# Side-chain swaps in a minibinder against a peptidase S24/S26A/S26B/S26C domain-containing protein

The target was a peptidase S24/S26A/S26B/S26C domain-containing protein from Sphingomonadaceae.

Target sequence: MAFEQDAPKPSARELTVSATAENSVALRQVDLSYSMGPGANIDDYVEEGTLDFDASLLSRITRSPADRVFVASGAGDSMFPTMLDNDLVIVDTMQRTLNMQDRIWAISLYGAGAIKRLRAIGPDKVLVISDNKDVENQEVSAEDIYLLGRVVWLGRRL

Starting binder: SYYEIEELIDELLSKLDIPEKDKKLFKKALLALAKKIKYPEIRQNFRDSLIEHIEMVENGEVKSSEDIKNFVETLSVMIIIREKEIKEAEKQ

Backbone model:
């Protein structure tokens, strides 16, 4: 199913001209639960295949090229109600700078991949936030976390 | 360059309606963080972050001393995370 989301954009005229349903790009689909080694790079994770995605919609979601993003599924309920278990997300691997509080990231922590909200606390710590109030947050050293990319889109089957 | 970073810091702080005492404190903190940066990639991340926050001040998304304190904290943590990632990539 097609979803529409806003993304960083060229001029309104360019967007109007470029929107077509026939232009597709293949996005890597990655399982964050299976990591070989420390999980510091997306290539450490198992590729489940590809997802065909509308190129014009992707260009509205991110300025990064299609080969620099990946698709992952929501795992479990830790980000409820922001994300549900079977939601799909697009992660932008060119956005790896924690320079704004409370954004959602794909991360690796102790060799395990996850999608979490992050907040910097003090000079050297990160609060790893589960949006589900029934799941405890984790305070970790900045030295222990890897940013795989920023979550920039969420697609949900209703 | 380091002059470009100091100019960006001055621009950011000049646009905020916060006590002068706080502006002096935040400038000192931001310059101290910039001096710690050993890698050109991280220095570019730092510059881009300053530019982005100047835009947020202009848009009204960043206003208070607390907002700038939050920003300084993210930059401190960002430097640590990025430095580790780069060092580990160098070991291959």
């Amino acid at each position: 199913m097609a979803f529409e989301q806003d993304a960083p954009k060229p001029s309104a005229r360019e967007l109007t001209v470029s929107a077509t349903a026939e232009n597709s790009v293949a996005l890597r689909q990655v399982d964050l639960s299976y990591s070989m080694g420390p999980g510091a790079n997306i290539d450490d994770y198992v590729e489940e295949g590809t997802l065909d995605f509308d190129a014009s919609l992707l260009s509205r979601i991110t300025r990064s090229p299609a080969d620099r993003v990946f698709v992952a599924s929501g795992a479990g309920d830790s980000m409820f109600p922001t994300m549900l278990d079977n939601d799909l997300v697009i992660v932008d691997t060119m956005q790896r700078t924690l320079n704004m509080q409370d954004r959602i990231w794909a991360i690796s922590l102790y060799g395990a991949g996850a999608i979490k909200r992050l907040r910097a606390i003090g000079p050297d710590k990160v609060l790893v936030i589960s949006d589900n109030k029934d799941v405890e947050n984790q305070e970790v050293s900045a030295e222990d976390i890897y940013l795989l990319g920023r979550v920039v889109w969420l697609g949900r089957r209703l | 360059s380091y002059y470009e970073i100091e100019e960006l810091i001055d621009e950011l702080l000049s646009k905020l309606d916060i006590p002068e005492k706080d502006k002096k404190l935040f400038k000192k903190a931001l310059l101290a963080l910039a001096k710690k940066i050993k890698y050109p990639e991280i220095r570019q991340n730092f510059r881009d972050s300053l530019i982005e926050h100047i835009e947020m001040v202009e848009n009204g998304e960043v206003k208070s001393s607390e907002d700038i304190k939050n920003f300084v904290e993210t930059l401190s943590v960002m430097i640590i995370i990025r430095e580790k990632e780069i060092k580990e990539a160098e070991k291959q």

All structures and binding effects described here were inferred by computation, not observed in experiments.

## Round 1: T74Y

Binder Thr74, in helix 4, lay against target Asn99, Met100 and Gln101 and hydrogen-bonded to the Asn99 backbone. Tyrosine was predicted to destabilize the complex severely. No reliable binding arrangement emerged, probably because the ring was too large to fit against this loop.

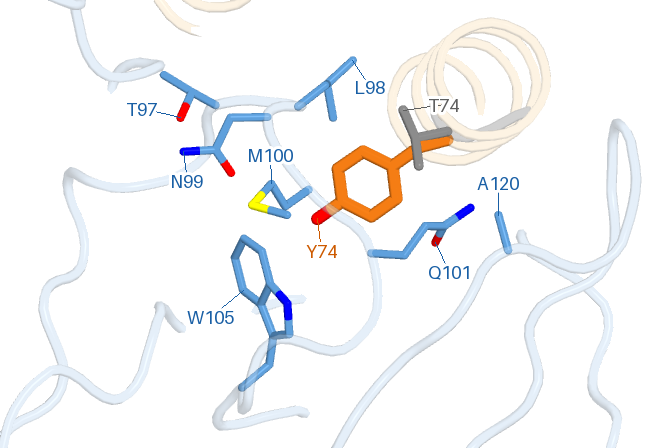
T74Y near target Asn99, Met100 and Gln101, with the old side chain gray, the new one orange and target residues blue. Throughout, dashed lines are the polar contacts of just the one model drawn; the text goes by what most predictions agree on, which may be fewer bonds.

## Round 2: V77Y

Binder Val77, a turn further along, touched target Ala120 and Asp124. With tyrosine there, computed binding fell sharply. The binder could not be placed with confidence, suggesting another space too tight for an aromatic ring.

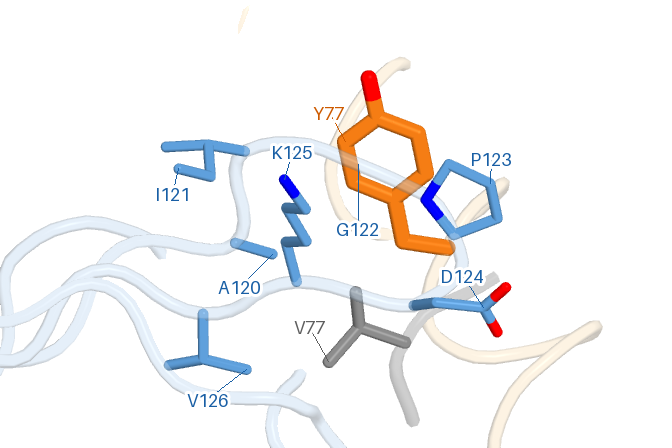
V77Y beside target residues Ala120 through Val126.

## Round 3: M56F

In binder helix 3, Met56 rested on target Met100. The phenylalanine variant scored below the incumbent, the best design so far. The ring still reached Met100, so the contacts did not explain the loss, though a flexible chain may fit this neighbor better.

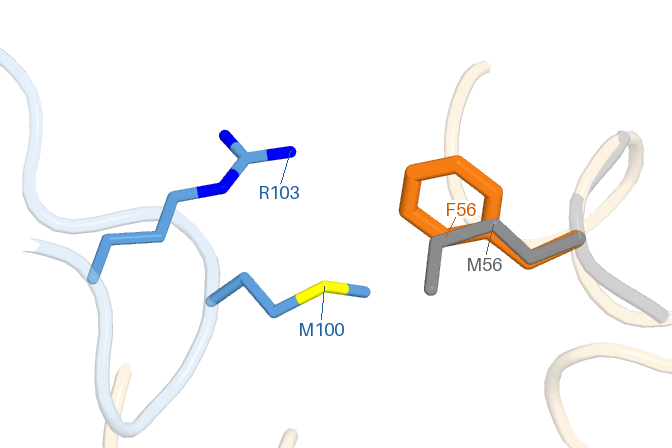
M56F with target Met100 and Arg103.

## Round 4: I81P

Binder Ile81 made nonpolar contact with target Ala142 and Ile145. A swap to proline was predicted to impair binding greatly, and the model gave no dependable complex. Proline lacks a backbone amide hydrogen, so it probably disrupted helix 4 as well as removing hydrophobic surface.

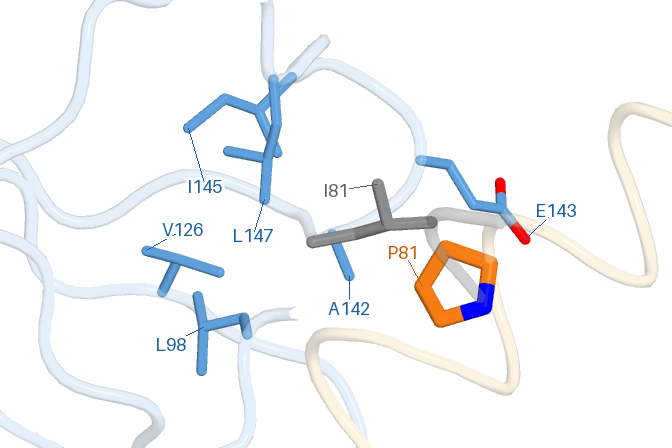
I81P, overlaid on the earlier design's pose, near target Ala142, Ile145 and Leu147.

## Round 5: E52D

Binder Glu52, in helix 3, hydrogen-bonded to target Asn99, touched Met100 and formed a salt bridge with Arg103. Computed binding went down with aspartate. The new residue only grazed Asn99, and binder Ser49, Met56 and Thr74 also lost contacts with that loop. The same charge on a shorter chain apparently could not reach far enough.

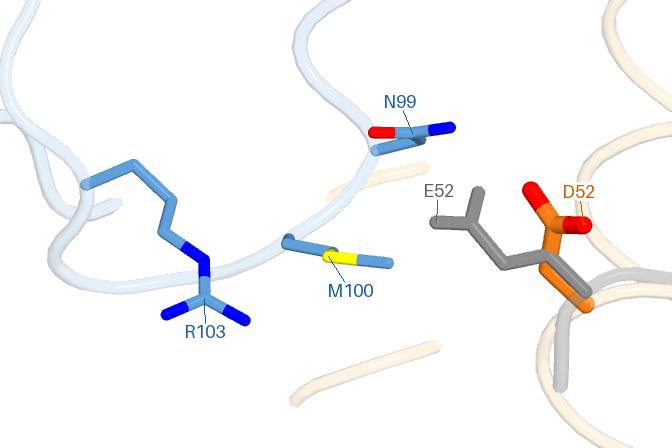
E52D with target Asn99, Met100 and Arg103.

## Round 6: M78Q

Binder Met78, in helix 4, lay against target Thr97 and Leu98. Glutamine was predicted to stabilize the complex, and this variant became the incumbent. It kept both contacts and added hydrogen bonds to the backbone of target Arg96 and Leu98. The amide probably satisfied polar groups in the loop that methionine had left unpaired.

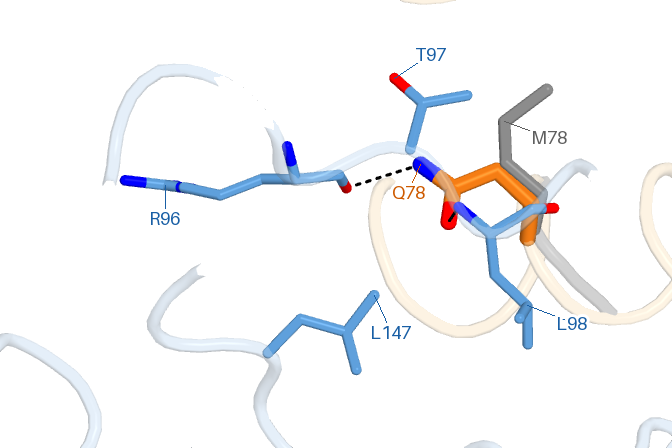
M78Q beside target Arg96, Thr97 and Leu98.

## Round 7: T74A

Binder Thr74 now touched target Leu98 through Gln101 and Ala120, and still bonded to the Asn99 backbone. Alanine scored below the incumbent. It retained only the Leu98 and Asn99 contacts and made no hydrogen bond. Taken with round 1, this suggested a site suited to a small polar residue, overfilled by tyrosine and underfilled by alanine.

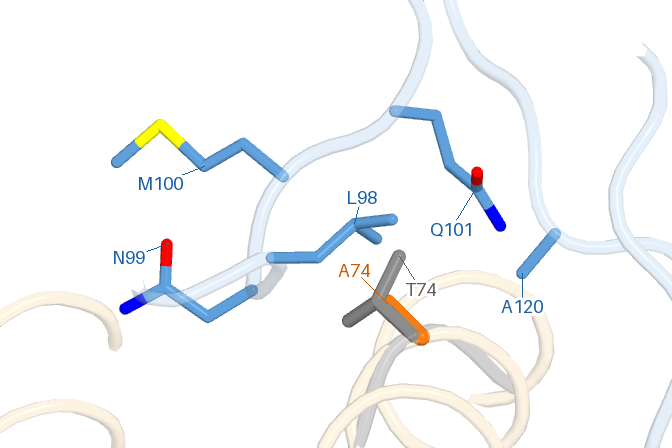
T74A with target Leu98 through Gln101 and Ala120.

## Round 8: E85Q

Binder Glu85, late in helix 4, formed a salt bridge with target Arg96, leaned on Tyr146 and hydrogen-bonded to the Leu147 backbone. The swap to glutamine was predicted to impair binding substantially. The Tyr146 and Leu147 interactions survived, but the salt bridge disappeared, as did the contacts of binder Ser49 with target Asn99. Since the two side chains are similar in shape, the lost charge was the likeliest cause.

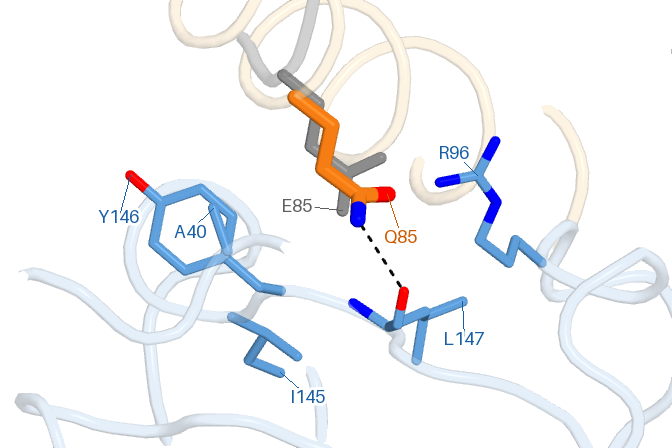
E85Q with target Arg96, Tyr146 and Leu147.

## Round 9: E73Y

Binder Glu73 touched target Gly122 and hydrogen-bonded to its backbone. Tyrosine left computed binding about level, so the incumbent stayed. The ring spread across target Ala120 through Pro123, but the hydrogen bond was gone, and binder Ser49 lost its hold on target Asn99. Gains and losses may have canceled.

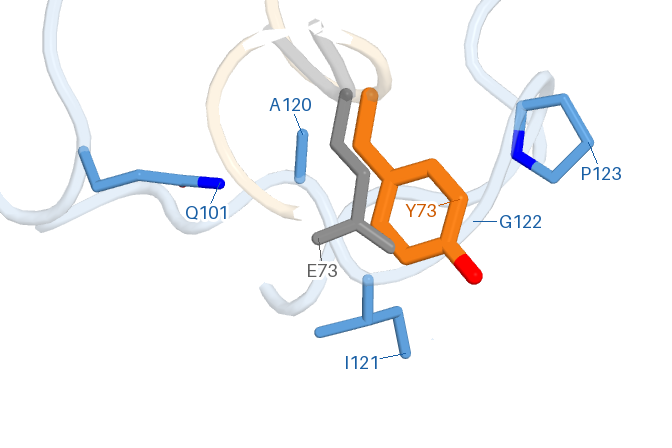
E73Y alongside target Ala120, Ile121, Gly122 and Pro123.

## Round 10: Q78H

Binder Gln78 contacted target Thr97 and Leu98 and bonded to the backbone at Arg96 and Leu98. Histidine was predicted to improve binding, making this variant the new incumbent. It kept the packing and the Leu98 bond, though not the Arg96 bond. Nearby, binder Val77 gained contacts with target Leu98 and Val126, and binder Asn70 gained a hydrogen bond to target Gln101. The rigid polar ring may have seated the helix better, outweighing the interactions lost.

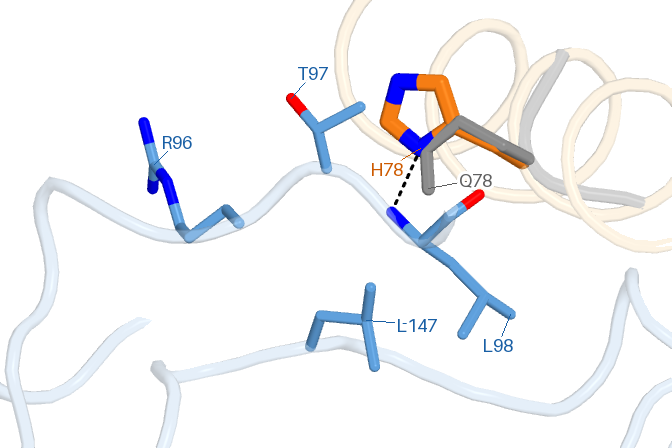
Q78H beside target Arg96, Thr97 and Leu98.

## Round 11: F71Y

Binder Phe71, in helix 4, only brushed target Asn99. Tyrosine at this position scored far below the incumbent. It pressed more closely on Asn99, while binder Ser49 and Asn70 lost their hydrogen bonds to target Asn99 and Gln101, and binder Val77 lost target Leu98. The added hydroxyl may have disturbed how the helices met the loop, although the contacts hardly explained so large a drop.

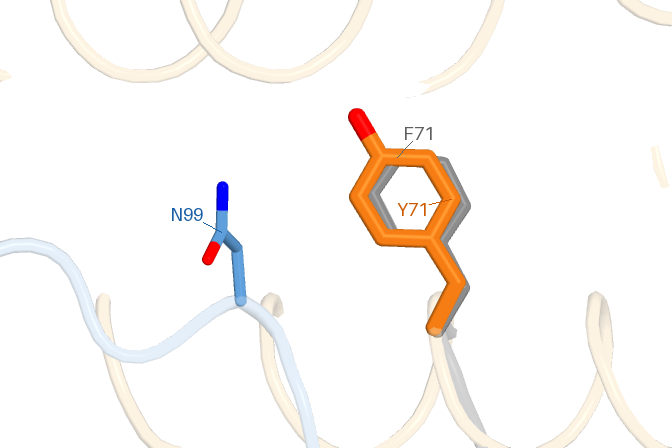
F71Y next to target Asn99.

## Round 12: N70Y

Binder Asn70 both touched and hydrogen-bonded to target Gln101. Replacing it with tyrosine was predicted to destabilize the complex. The ring stayed against Gln101 without the bond, and binder Thr74 lost its bond to the target Asn99 backbone. The extra bulk probably displaced this part of helix 4.

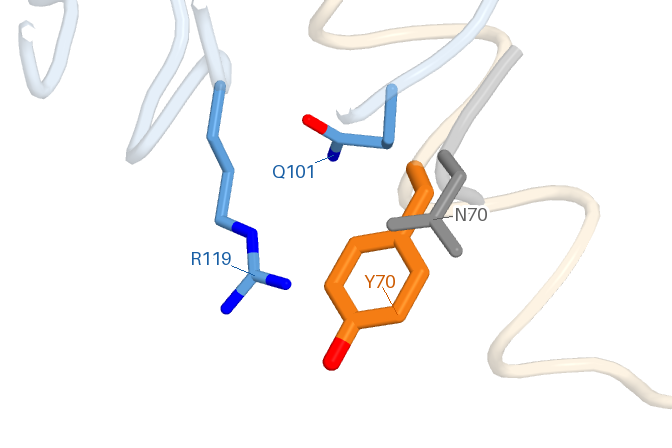
N70Y with target Gln101 and Arg119.

## Round 13: S76T

Binder Ser76 sat against target Pro123 and hydrogen-bonded to its backbone. Computed binding went down with threonine, which kept the contact but not the bond. Its extra methyl group may have turned the hydroxyl away, and branching next to the backbone also tends to suit helices less well.

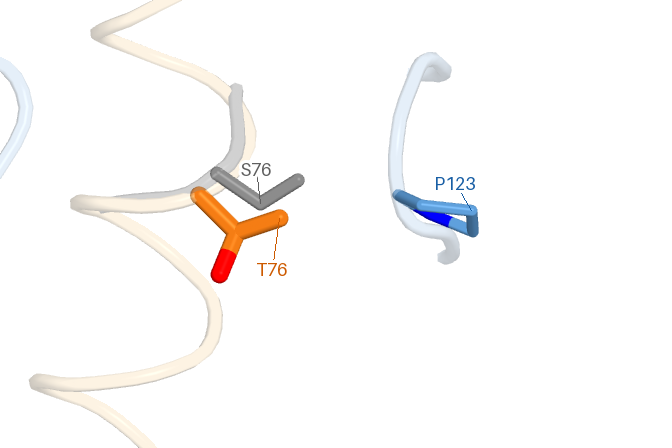
S76T next to target Pro123.

## Round 14: M56V

Binder Met56 still contacted target Met100. A swap to valine was predicted to impair binding. The shorter residue made no lasting contact with the target. Together with the phenylalanine result, this suggested that the position benefited from both the reach and the flexibility of methionine.

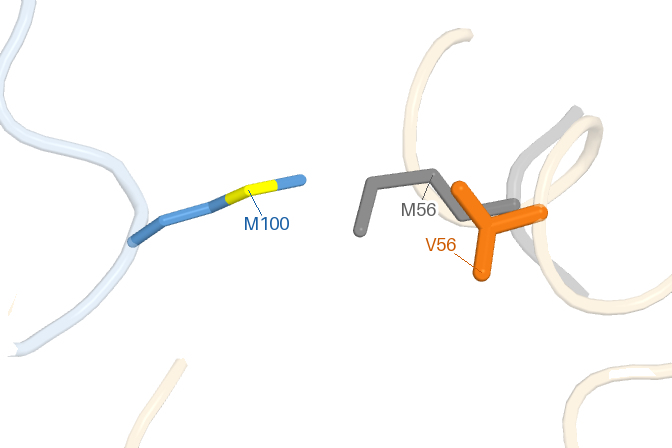
M56V with target Met100.

## Round 15: N70D

Binder Asn70, with its hydrogen bond to target Gln101, was next changed to aspartate. The variant scored about even with the incumbent, which was retained. Aspartate still touched Gln101 but exchanged the bond for a salt bridge with target Arg119. A compact polar residue apparently served with either partner.

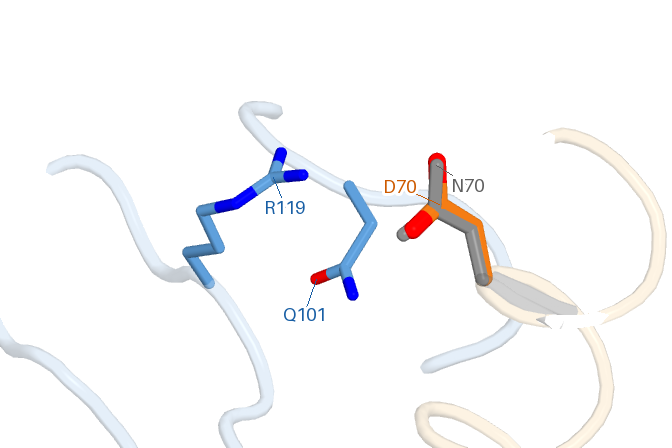
N70D with target Gln101 and Arg119.

## Round 16: E73N

In the incumbent, binder Glu73 simply rested on target Gly122. Asparagine made essentially no difference to computed binding and was not carried forward. It kept the same contact. With tyrosine also tolerated earlier, neither charge nor size seemed to matter much here.

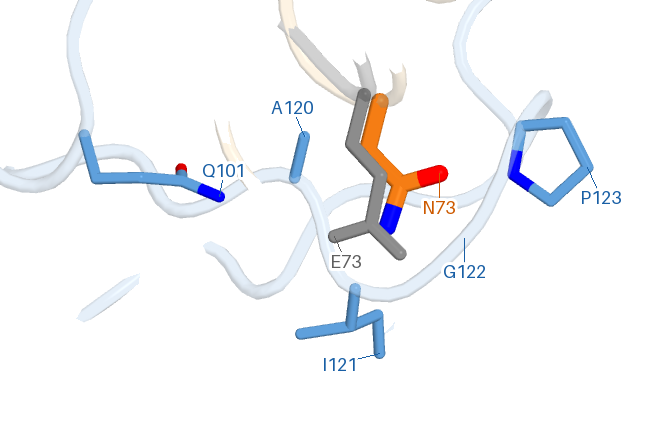
E73N near target Ala120 through Pro123.

## Round 17: I80H

Binder Ile80 lay across target Asp124, Ala142 and Glu143. Histidine was predicted to destabilize the complex. It kept Asp124 and gained a hydrogen bond to the target Pro123 backbone, but no longer reached Ala142 or Glu143, and binder Ile81 lost target Leu147. The new bond probably could not repay the lost packing.

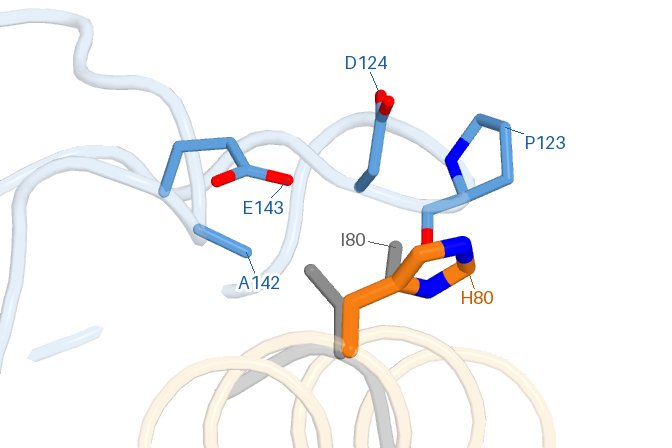
I80H with target Pro123, Asp124, Ala142 and Glu143.

## Round 18: H78E

Binder His78 contacted target Thr97 and Leu98 and bonded to the Leu98 backbone. With glutamate, computed binding dropped steeply. Those interactions all persisted, although binder Asn70 lost its bond to target Gln101 and binder Val77 lost target Val126. The position's own contacts thus offered no explanation. Since glutamine had done well, the cost of partly burying a negative charge was a plausible cause.

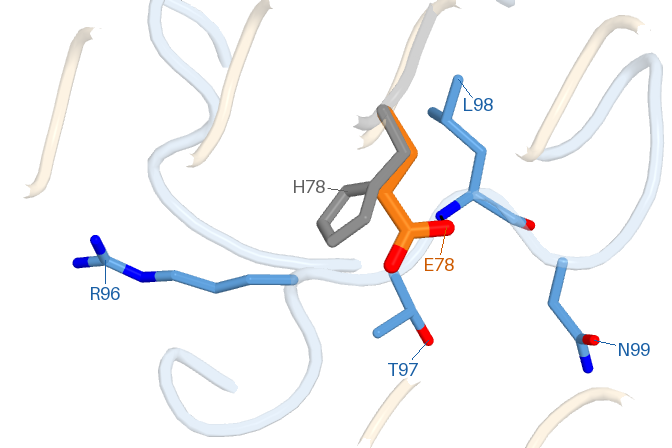
H78E beside target Arg96 through Asn99.

## The resulting design

The best design was the incumbent from round 10. It differed from the start only by M78H, reached through glutamine, yet scored far above it and had a confidently predicted interface.

Final binder: SYYEIEELIDELLSKLDIPEKDKKLFKKALLALAKKIKYPEIRQNFRDSLIEHIEMVENGEVKSSEDIKNFVETLSVHIIIREKEIKEAEKQ

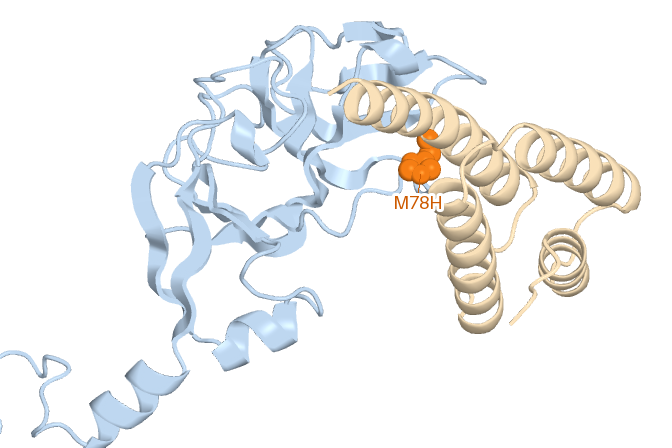
The final complex, with the target pale blue, the binder pale orange and the M78H side chain as orange spheres.

## What the predictions favored

Binder helix 4 carried most of the modelled interface. Along the target loop from Arg96 to Gln101, the predictions favored polar side chains able to bond to the backbone: threonine at binder position 74, and histidine or, less strongly, glutamine at 78. Helix 3 supported this loop with long side chains, Glu52 and Met56.

Binder Val77, Ile80 and Ile81 supplied aliphatic packing over a target surface that included Ala120, Val126, Ala142 and Ile145. Serine was preferred at binder position 76, beside target Pro123, and glutamate at 85, near target Arg96 and Tyr146. Binder position 70 accepted asparagine or aspartate, while 73 tolerated both swaps tried.

The largest predicted penalties came from tyrosine at binder positions 71, 74 or 77, proline at 81, a negative charge at 78 and loss of the charge at 85. The predictions also disfavored shortening 52, 56 or 74, and placing phenylalanine at 56, tyrosine at 70, threonine at 76 or histidine at 80.